# Designing a minibinder against a CRM domain

The surface in question belongs to a CRM domain-containing protein from a Gammaproteobacteria bacterium. It spans parts of the helices, the strands and a short loop, and is rich in lysine, arginine and histidine. The binder has 80 residues.

Target sequence: MHLSNADKKRFRTIGHKLNPVVIIAQKGLTENIRKEIERALTKQEVIKIKLITCSREDKKAMTEFICGKFGAQCIQSIGHMILLYRSSQKAEPRSS

Starting binder: GEDKEIAELIRRFLDLYEQDDEAYDEEIARLVKMIVRRLFGDEEFVRKIENMNNLDEILEVMEENGAFDVIFDFLDEVDQ

Predicted structure:
Amino acid sequence: MHLSNADKKRFRTIGHKLNPVVIIAQKGLTENIRKEIERALTKQEVIKIKLITCSREDKKAMTEFICGKFGAQCIQSIGHMILLYRSSQKAEPRSS
Amino acid sequence: GEDKEIAELIRRFLDLYEQDDEAYDEEIARLVKMIVRRLFGDEEFVRKIENMNNLDEILEVMEENGAFDVIFDFLDEVDQ
């Protein structure tokens, strides 16, 4: 799913005021962190994560891994912060 | 006006940063310094950023000082 520029702007406005729900550092995506991210995405369509990595390449790789694992999309990645979006209506097949 | 010019600098910064190419690091750092000088009144913060050269370090200091919140609030105001 591709967000429009207007949608990205709206979600970034919501997101930049958020506090990070978790901090991911040297231990990576632990089971406790995974559970907390899933809980947060269940309650909110946009969440913020602080991601402390050694390099831009590591940040990109971890961001892609997280997005794939949770079915989320990264809508902003600046500094140590990333914003994740997951639609509350996604993954439901439409009945016909 | 001046607000529109600052907004263009911000959009240019974001566009180049999204390309994720170190070849743009010097230009991105230059843009960030211009944005910070024009948008922030905290002279200590502004001078700290202006004296730095590594983009990753610049962005970390900006994050620590809540600068991205200010930048995105500004961009939202201009786009209304």
């Amino acid at each position: 799913m591709h967000l429009s520029n207007a949608d990205k702007k709206r979600f970034r406005t919501i997101g930049h005021k958020l506090n990070p729900v978790v901090i991911i550092a040297q231990k990576g995506l632990t089971e406790n962190i995974r559970k907390e991210i899933e809980r947060a995405l269940t309650k909110q369509e946009v969440i913020k994560i602080k991601l402390i990595t050694c390099s831009r390449e590591d940040k990109k790789a971890m961001t892609e891994f997280i997005c794939g694992k949770f079915g989320a999309q990264c809508i902003q990645s600046i500094g140590h912060m990333i914003l994740l979006y997951r639609s509350s209506q996604k993954a439901e097949p439409r009945s016909s | 006006g001046e607000d529109k010019e600052i907004a263009e600098l911000i959009r240019r910064f974001l566009d180049l940063y999204e390309q994720d190419d170190e070849a743009y690091d010097e230009e991105i750092a230059r843009l960030v310094k211009m944005i910070v000088r024009r948008l922030f009144g905290d002279e200590e913060f502004v001078r700290k950023i202006e004296n730095m050269n590594n983009l990753d370090e610049i962005l970390e200091v900006m994050e620590e000082n809540g600068a991205f919140d200010v930048i995105f609030d500004f961009l939202d105001e201009v786009d209304q």

All structures and outcomes here come from computational prediction, and none from experiment. Each step changes the binder and is judged against the parent sequence, the best design up to that point.

## Step 1: L14M and D56E

The starting binder has no reliable pose, so its contacts are unknown. What happens when its Leu14 (helix 1) becomes methionine and Asp56 (helix 4) becomes glutamate?

The pair is computed to be unfavorable and is dropped. The pose stays uncertain, leaving no contacts to explain why.

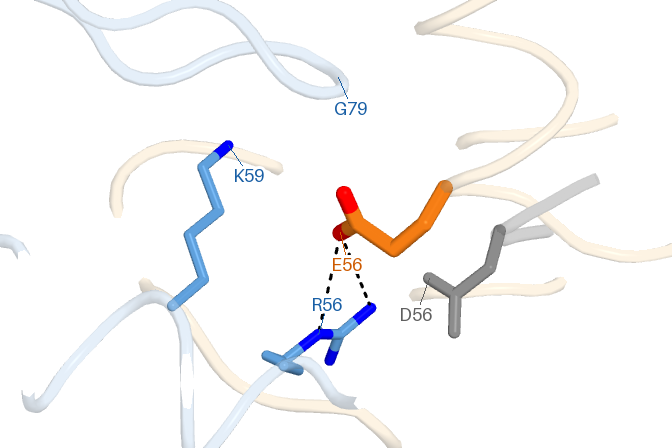
D56E near target Arg56, Lys59 and Gly79, with the old side chain gray, the new one orange and target residues blue. Only one of the repeated predictions is pictured each time, with dashes for its possible hydrogen bonds; the description keeps to bonds found in a majority of the models.

## Step 2: E60R and F72L

How does the binder fare with a reversed charge at Glu60 (helix 4) and leucine for Phe72 (helix 5)?

These changes are predicted to be harmful, and the binder still has no settled placement.

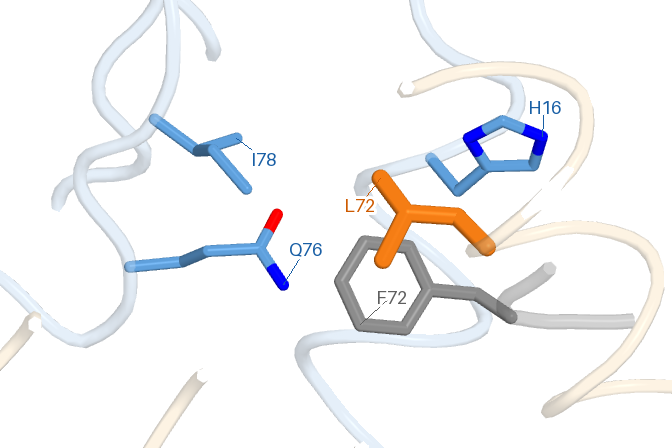
F72L with target His16, Gln76 and Ile78.

## Step 3: Y17S and F72Q

What if two of the binder's aromatic residues, Tyr17 (helix 1) and Phe72, become polar serine and glutamine?

The result is computed to be unfavorable. No trustworthy pose emerges, so the cause is unclear.

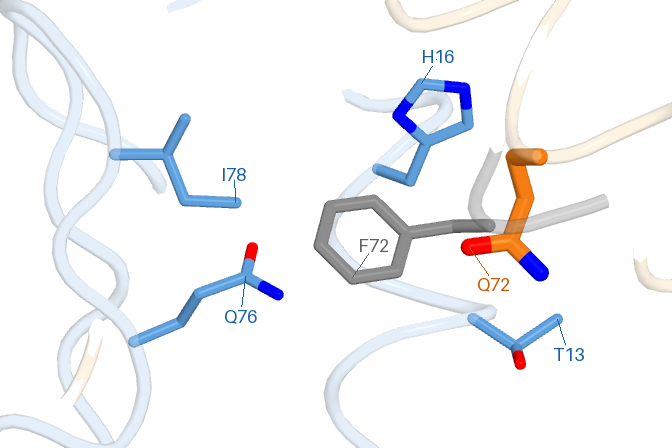
F72Q with target Thr13, His16, Gln76 and Ile78.

## Step 4: D76Y

What does trading the charge of binder Asp76 (helix 5) for a tyrosine ring do?

It is predicted to be harmless but brings no gain. The pose remains unresolved, and the parent sequence stands.

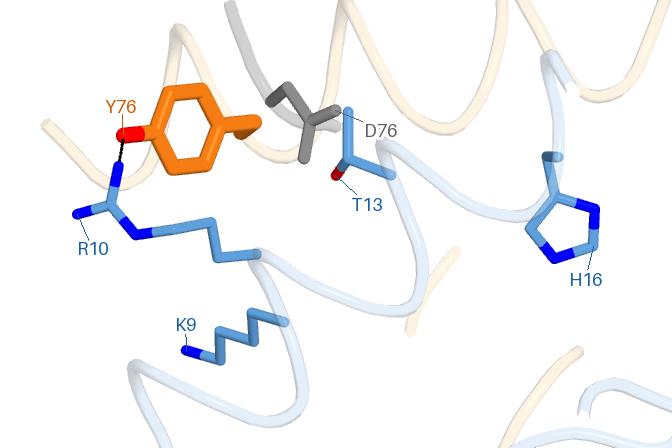
D76Y with target Lys9, Arg10, Thr13 and His16.

## Step 5: D56Q and E63H

Binder Asp56 and Glu63 are acids in helix 4. How do glutamine and histidine compare?

The substitutions are computed to be unfavorable. Losing negative charge may suit a basic target poorly, but there is no dependable pose to support this.

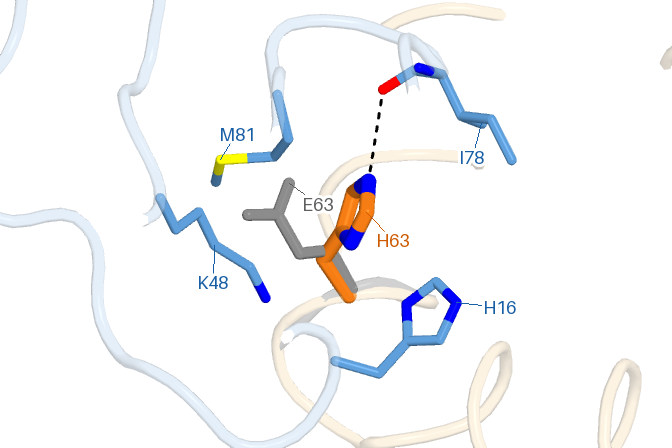
E63H with target His16, Lys48, Ile78 and Met81, the old binder laid onto the new pose.

## Step 6: F68Y and F72R

In the binder's helix 5, Phe68 gains a hydroxyl and Phe72 becomes positively charged arginine. What follows?

Together they are predicted to be harmful. With the placement still in doubt, the starting design remains the parent sequence.

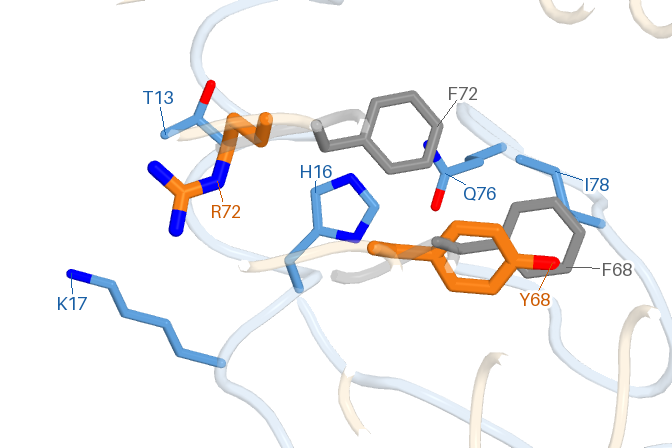
F72R and F68Y with target Thr13, His16, Lys17, Gln76 and Ile78.

## Step 7: L59I

What comes of swapping binder Leu59 (helix 4) for its isomer, isoleucine?

This change is computed to be strongly favorable and is carried forward. A credible pose appears, although Ile59 only grazes target Gly79. So light a contact hardly explains the gain. Branching nearer the backbone may instead alter how the binder's helices pack.

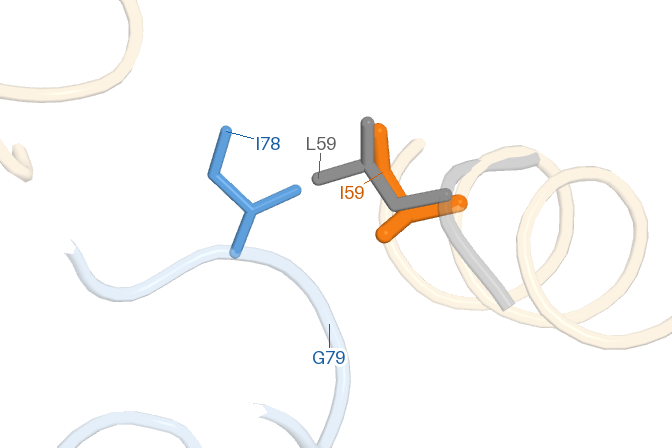
L59I with target Ile78 and Gly79.

## Step 8: F68L and D69H

In helix 5, binder Phe68 rests on target Ile78, while Asp69 brushes target His16. How do leucine and histidine fare there?

The pair is predicted to be helpful and joins the parent sequence. Both new residues keep the old contacts. Elsewhere, binder Phe13 now packs against Ile78, although binder Tyr17 loses a hydrogen bond to the target's Gly79 backbone and binder Glu22 nears the like-charged target Glu57. A better hydrophobic fit around Ile78 may outweigh these costs, but neither change can be credited alone.

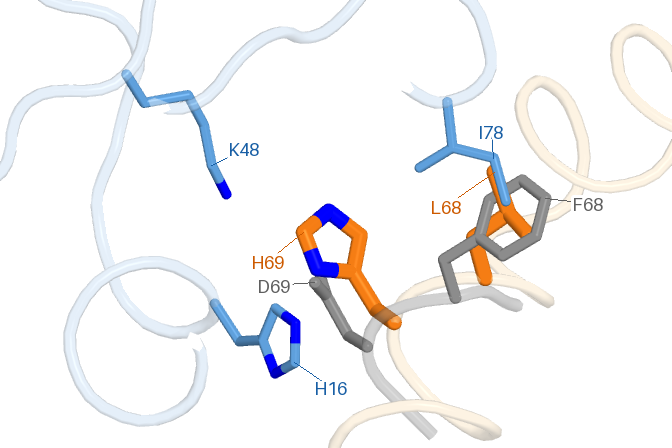
F68L and D69H with target His16, Lys48 and Ile78.

## Step 9: D73S and D76Y

Binder Asp73 (helix 5) forms a salt bridge with target Lys17. Binder Asp76 lies against target Thr13 and hydrogen-bonds to His16. What if they become serine and tyrosine?

The combination is predicted to be very harmful. Ser73 hydrogen-bonds to His16 and Tyr76 packs against Thr13 and His16, but the salt bridge and Asp76's hydrogen bond are gone. Removing two acids facing a basic helix is the likely cost.

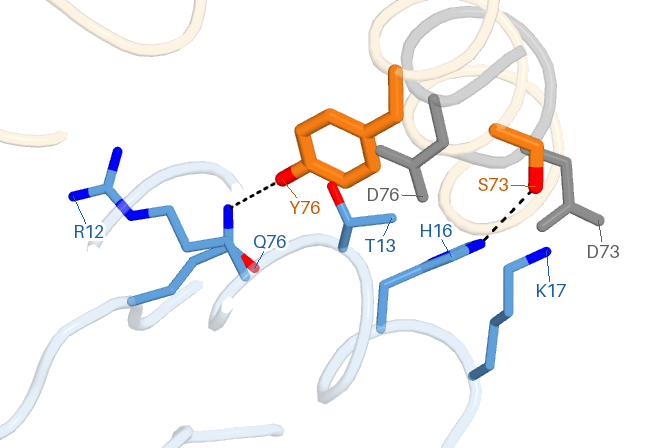
D76Y and D73S with target Arg12, Thr13, His16, Lys17 and Gln76.

## Step 10: F72M and D76I

Binder Phe72 sits against target His16 and Ile78, and Asp76 engages Thr13 and His16. What do methionine and isoleucine offer?

The outcome is computed to be unfavorable. Met72 contacts target Arg12 and His16, while Ile76 touches Thr13 and His16 without hydrogen bonding. Among other shifts, binder Glu18 trades its salt bridge from target Arg12 to Lys8, and binder Asp79 loses its bridge to Lys9. The added packing probably fails to repay the lost polar contacts.

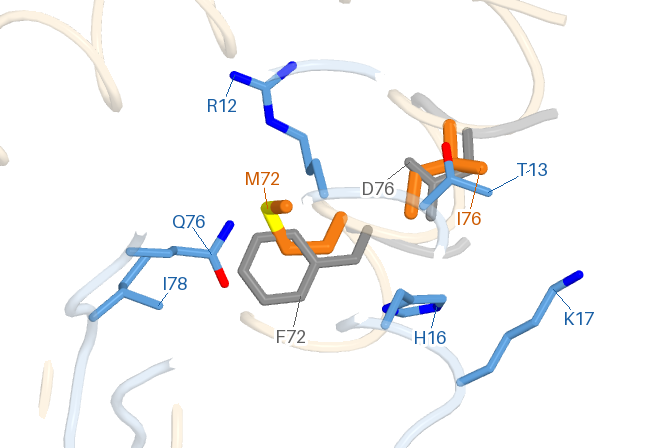
F72M and D76I with target Arg12, Thr13, His16, Lys17, Gln76 and Ile78.

## Step 11: I35V and E60Y

Binder Ile35 (helix 2) has no lasting target contact, and Glu60 leans on target His80. What is the effect of valine and tyrosine?

Both are kept, as the pair is computed to be favorable. Tyr60 covers target Gly79 as well as His80, while Val35 stays off the interface and binder Phe13 eases away from Ile78. A flat ring plausibly suits the surface that glycine leaves open, though valine may also contribute.

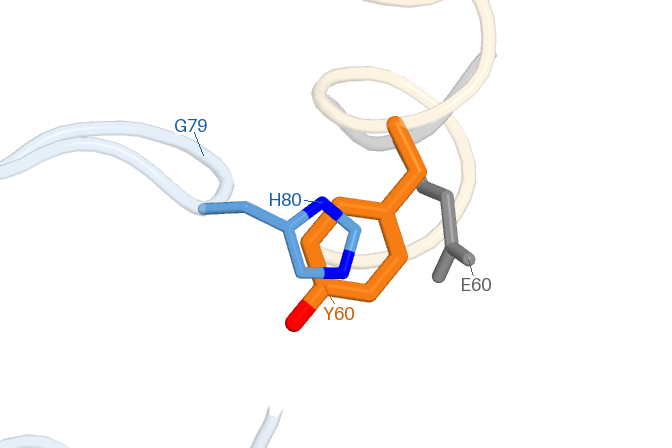
E60Y with target Gly79 and His80.

## Step 12: N53E and D76Y

Binder Asn53, in a loop, makes no consistent target contact, while Asp76 hydrogen-bonds to target His16 beside Thr13. What happens with glutamate and tyrosine?

This pairing is predicted to be harmful. Glu53 finds no steady partner, and Tyr76 keeps only packing against Thr13 and His16. The lost hydrogen bond is a likely cause. Tyrosine's neutrality in step 4 may reflect the lack of a defined interface then.

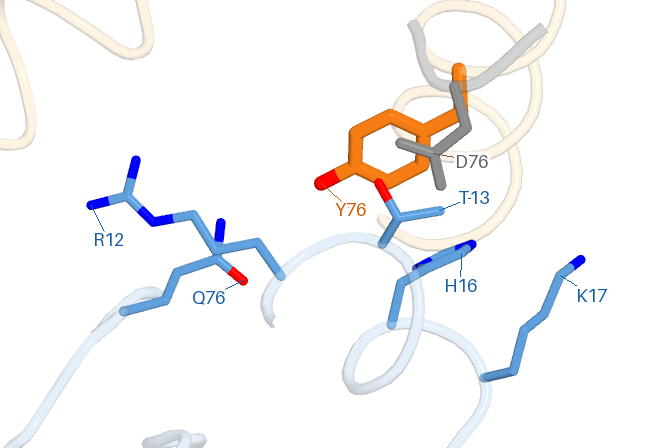
D76Y with target Arg12, Thr13, His16, Lys17 and Gln76.

## Step 13: F72L and D76Y

Binder Phe72 spans target His16 and Ile78, next to Asp76 at Thr13 and His16. How does a smaller leucine work alongside a larger tyrosine?

The exchange is computed to be unfavorable. Leu72 reaches only His16, Tyr76 packs against target Arg12, Thr13 and His16, and binder Asp56 stops packing against target Arg56. The missing aspartate is again suspect, though the changes are not separated.

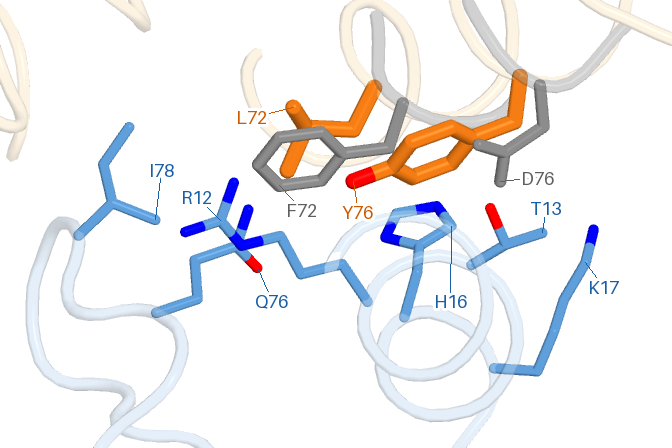
D76Y and F72L with target Arg12, Thr13, His16, Lys17, Gln76 and Ile78.

## Step 14: F13M and Y17W

In helix 1, binder Phe13 skims target Ile78 and Tyr17 presses against it. What do methionine and tryptophan do?

They are predicted to be severely harmful, and the pose becomes unreliable. Tryptophan may be too bulky, or the binder may need Phe13's ring, but no contacts are available to decide.

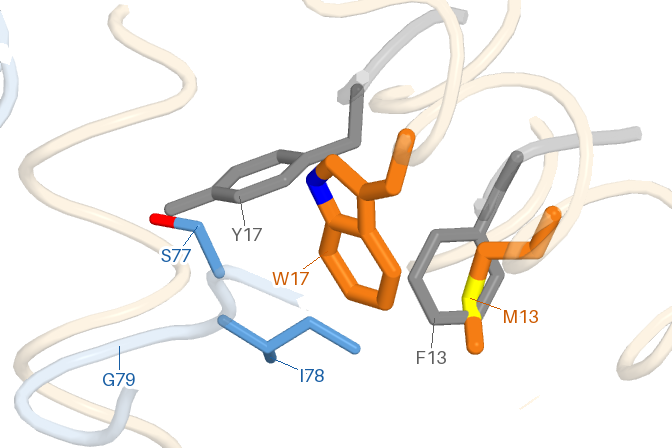
Y17W and F13M with target Ser77, Ile78 and Gly79.

## Step 15: I58L

Binder Ile58 (helix 4) has no persistent target contact. What does leucine change?

The swap is predicted to be harmless and is not adopted. Leu58 also stays clear of the target, and binder Phe13 regains packing against Ile78 without evident benefit.

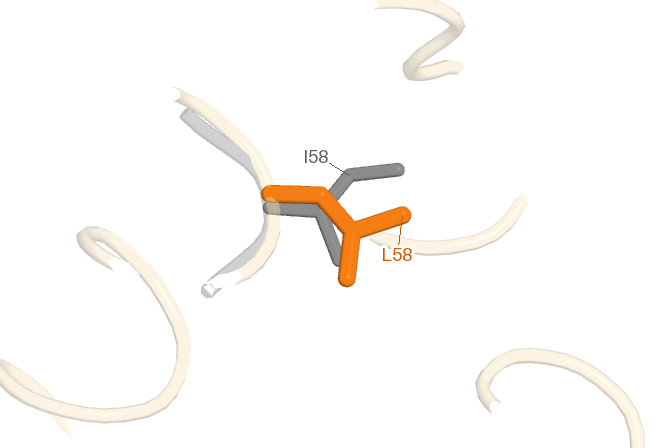
I58L, with no target residue close enough to be drawn.

## Step 16: Y17N and F72L

Binder Tyr17 packs against target Ile78, and Phe72 against His16 and Ile78. What if they shrink to asparagine and leucine?

The pair is computed to be favorable and enters the parent sequence. Asn17 hydrogen-bonds to the backbone of target Ser77, Leu72 retains only His16, and binder Glu63 stops packing against target Gly79. A short amide suits an exposed strand backbone and may explain the gain, though neither change is tested alone.

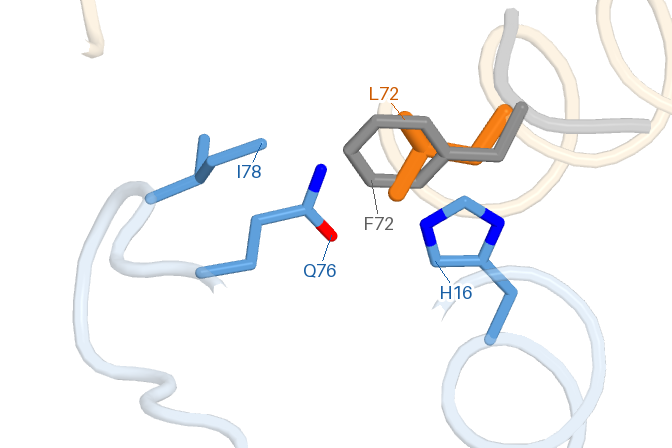
F72L with target His16, Gln76 and Ile78.

## Step 17: D73E

Binder Asp73 pairs with target Lys17. What does a longer acid do?

The change is computed to be neutral, so aspartate stays. Glu73 only glances off target His16 and Lys17, suggesting that this salt bridge is dispensable while the charge remains.

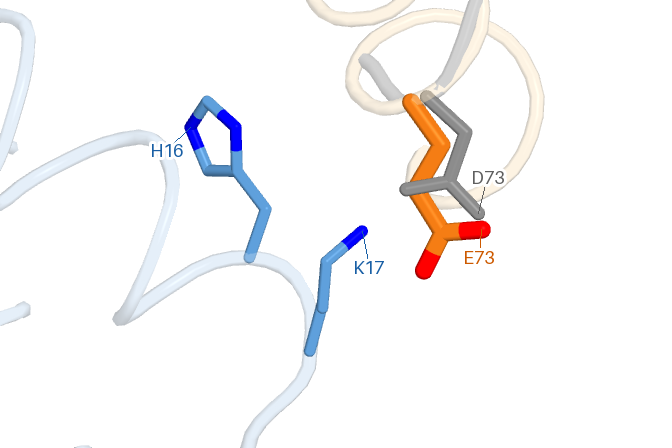
D73E with target His16 and Lys17.

## What this target wants from a binder

The best design carries Y17N, I35V, L59I, E60Y, F68L, D69H and F72L. It is computed to be far more favorable than the start, with a confidently modelled interface.

Final binder: GEDKEIAELIRRFLDLNEQDDEAYDEEIARLVKMVVRRLFGDEEFVRKIENMNNLDEIIYVMEENGALHVILDFLDEVDQ

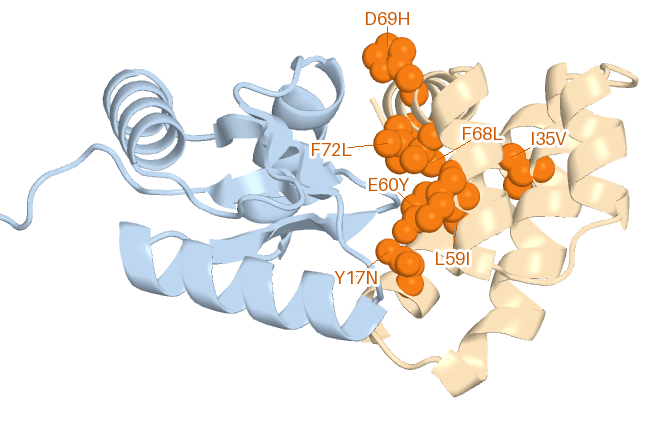
The whole final complex, target pale blue and binder pale orange, with side chains that differ from the start as orange spheres.

The predictions favor acids facing the target's basic helices. Binder Glu18 pairs with target Arg12, Asp20 with Lys60, Asp25 and Asp56 with Arg56, Asp73 with Lys17, and Asp79 with Lys9. Binder Asp76 hydrogen-bonds to target Thr13 and His16.

They also favor moderate hydrophobic side chains, with binder Leu68 on target Ile78 and Leu72 on His16. Along the target's strand and loop, binder Asn17 bonds to the Ser77 backbone, Tyr60 covers Gly79 and His80, and Glu63 bonds to His80. Isoleucine at binder position 59 gives the only gain traceable to a single change.

The predictions argue against tyrosine or isoleucine in place of binder Asp76, especially when Asp73 is also lost, and against combining Met13 with Trp17. These warnings all rest on paired changes, so the blame for any one residue remains an inference.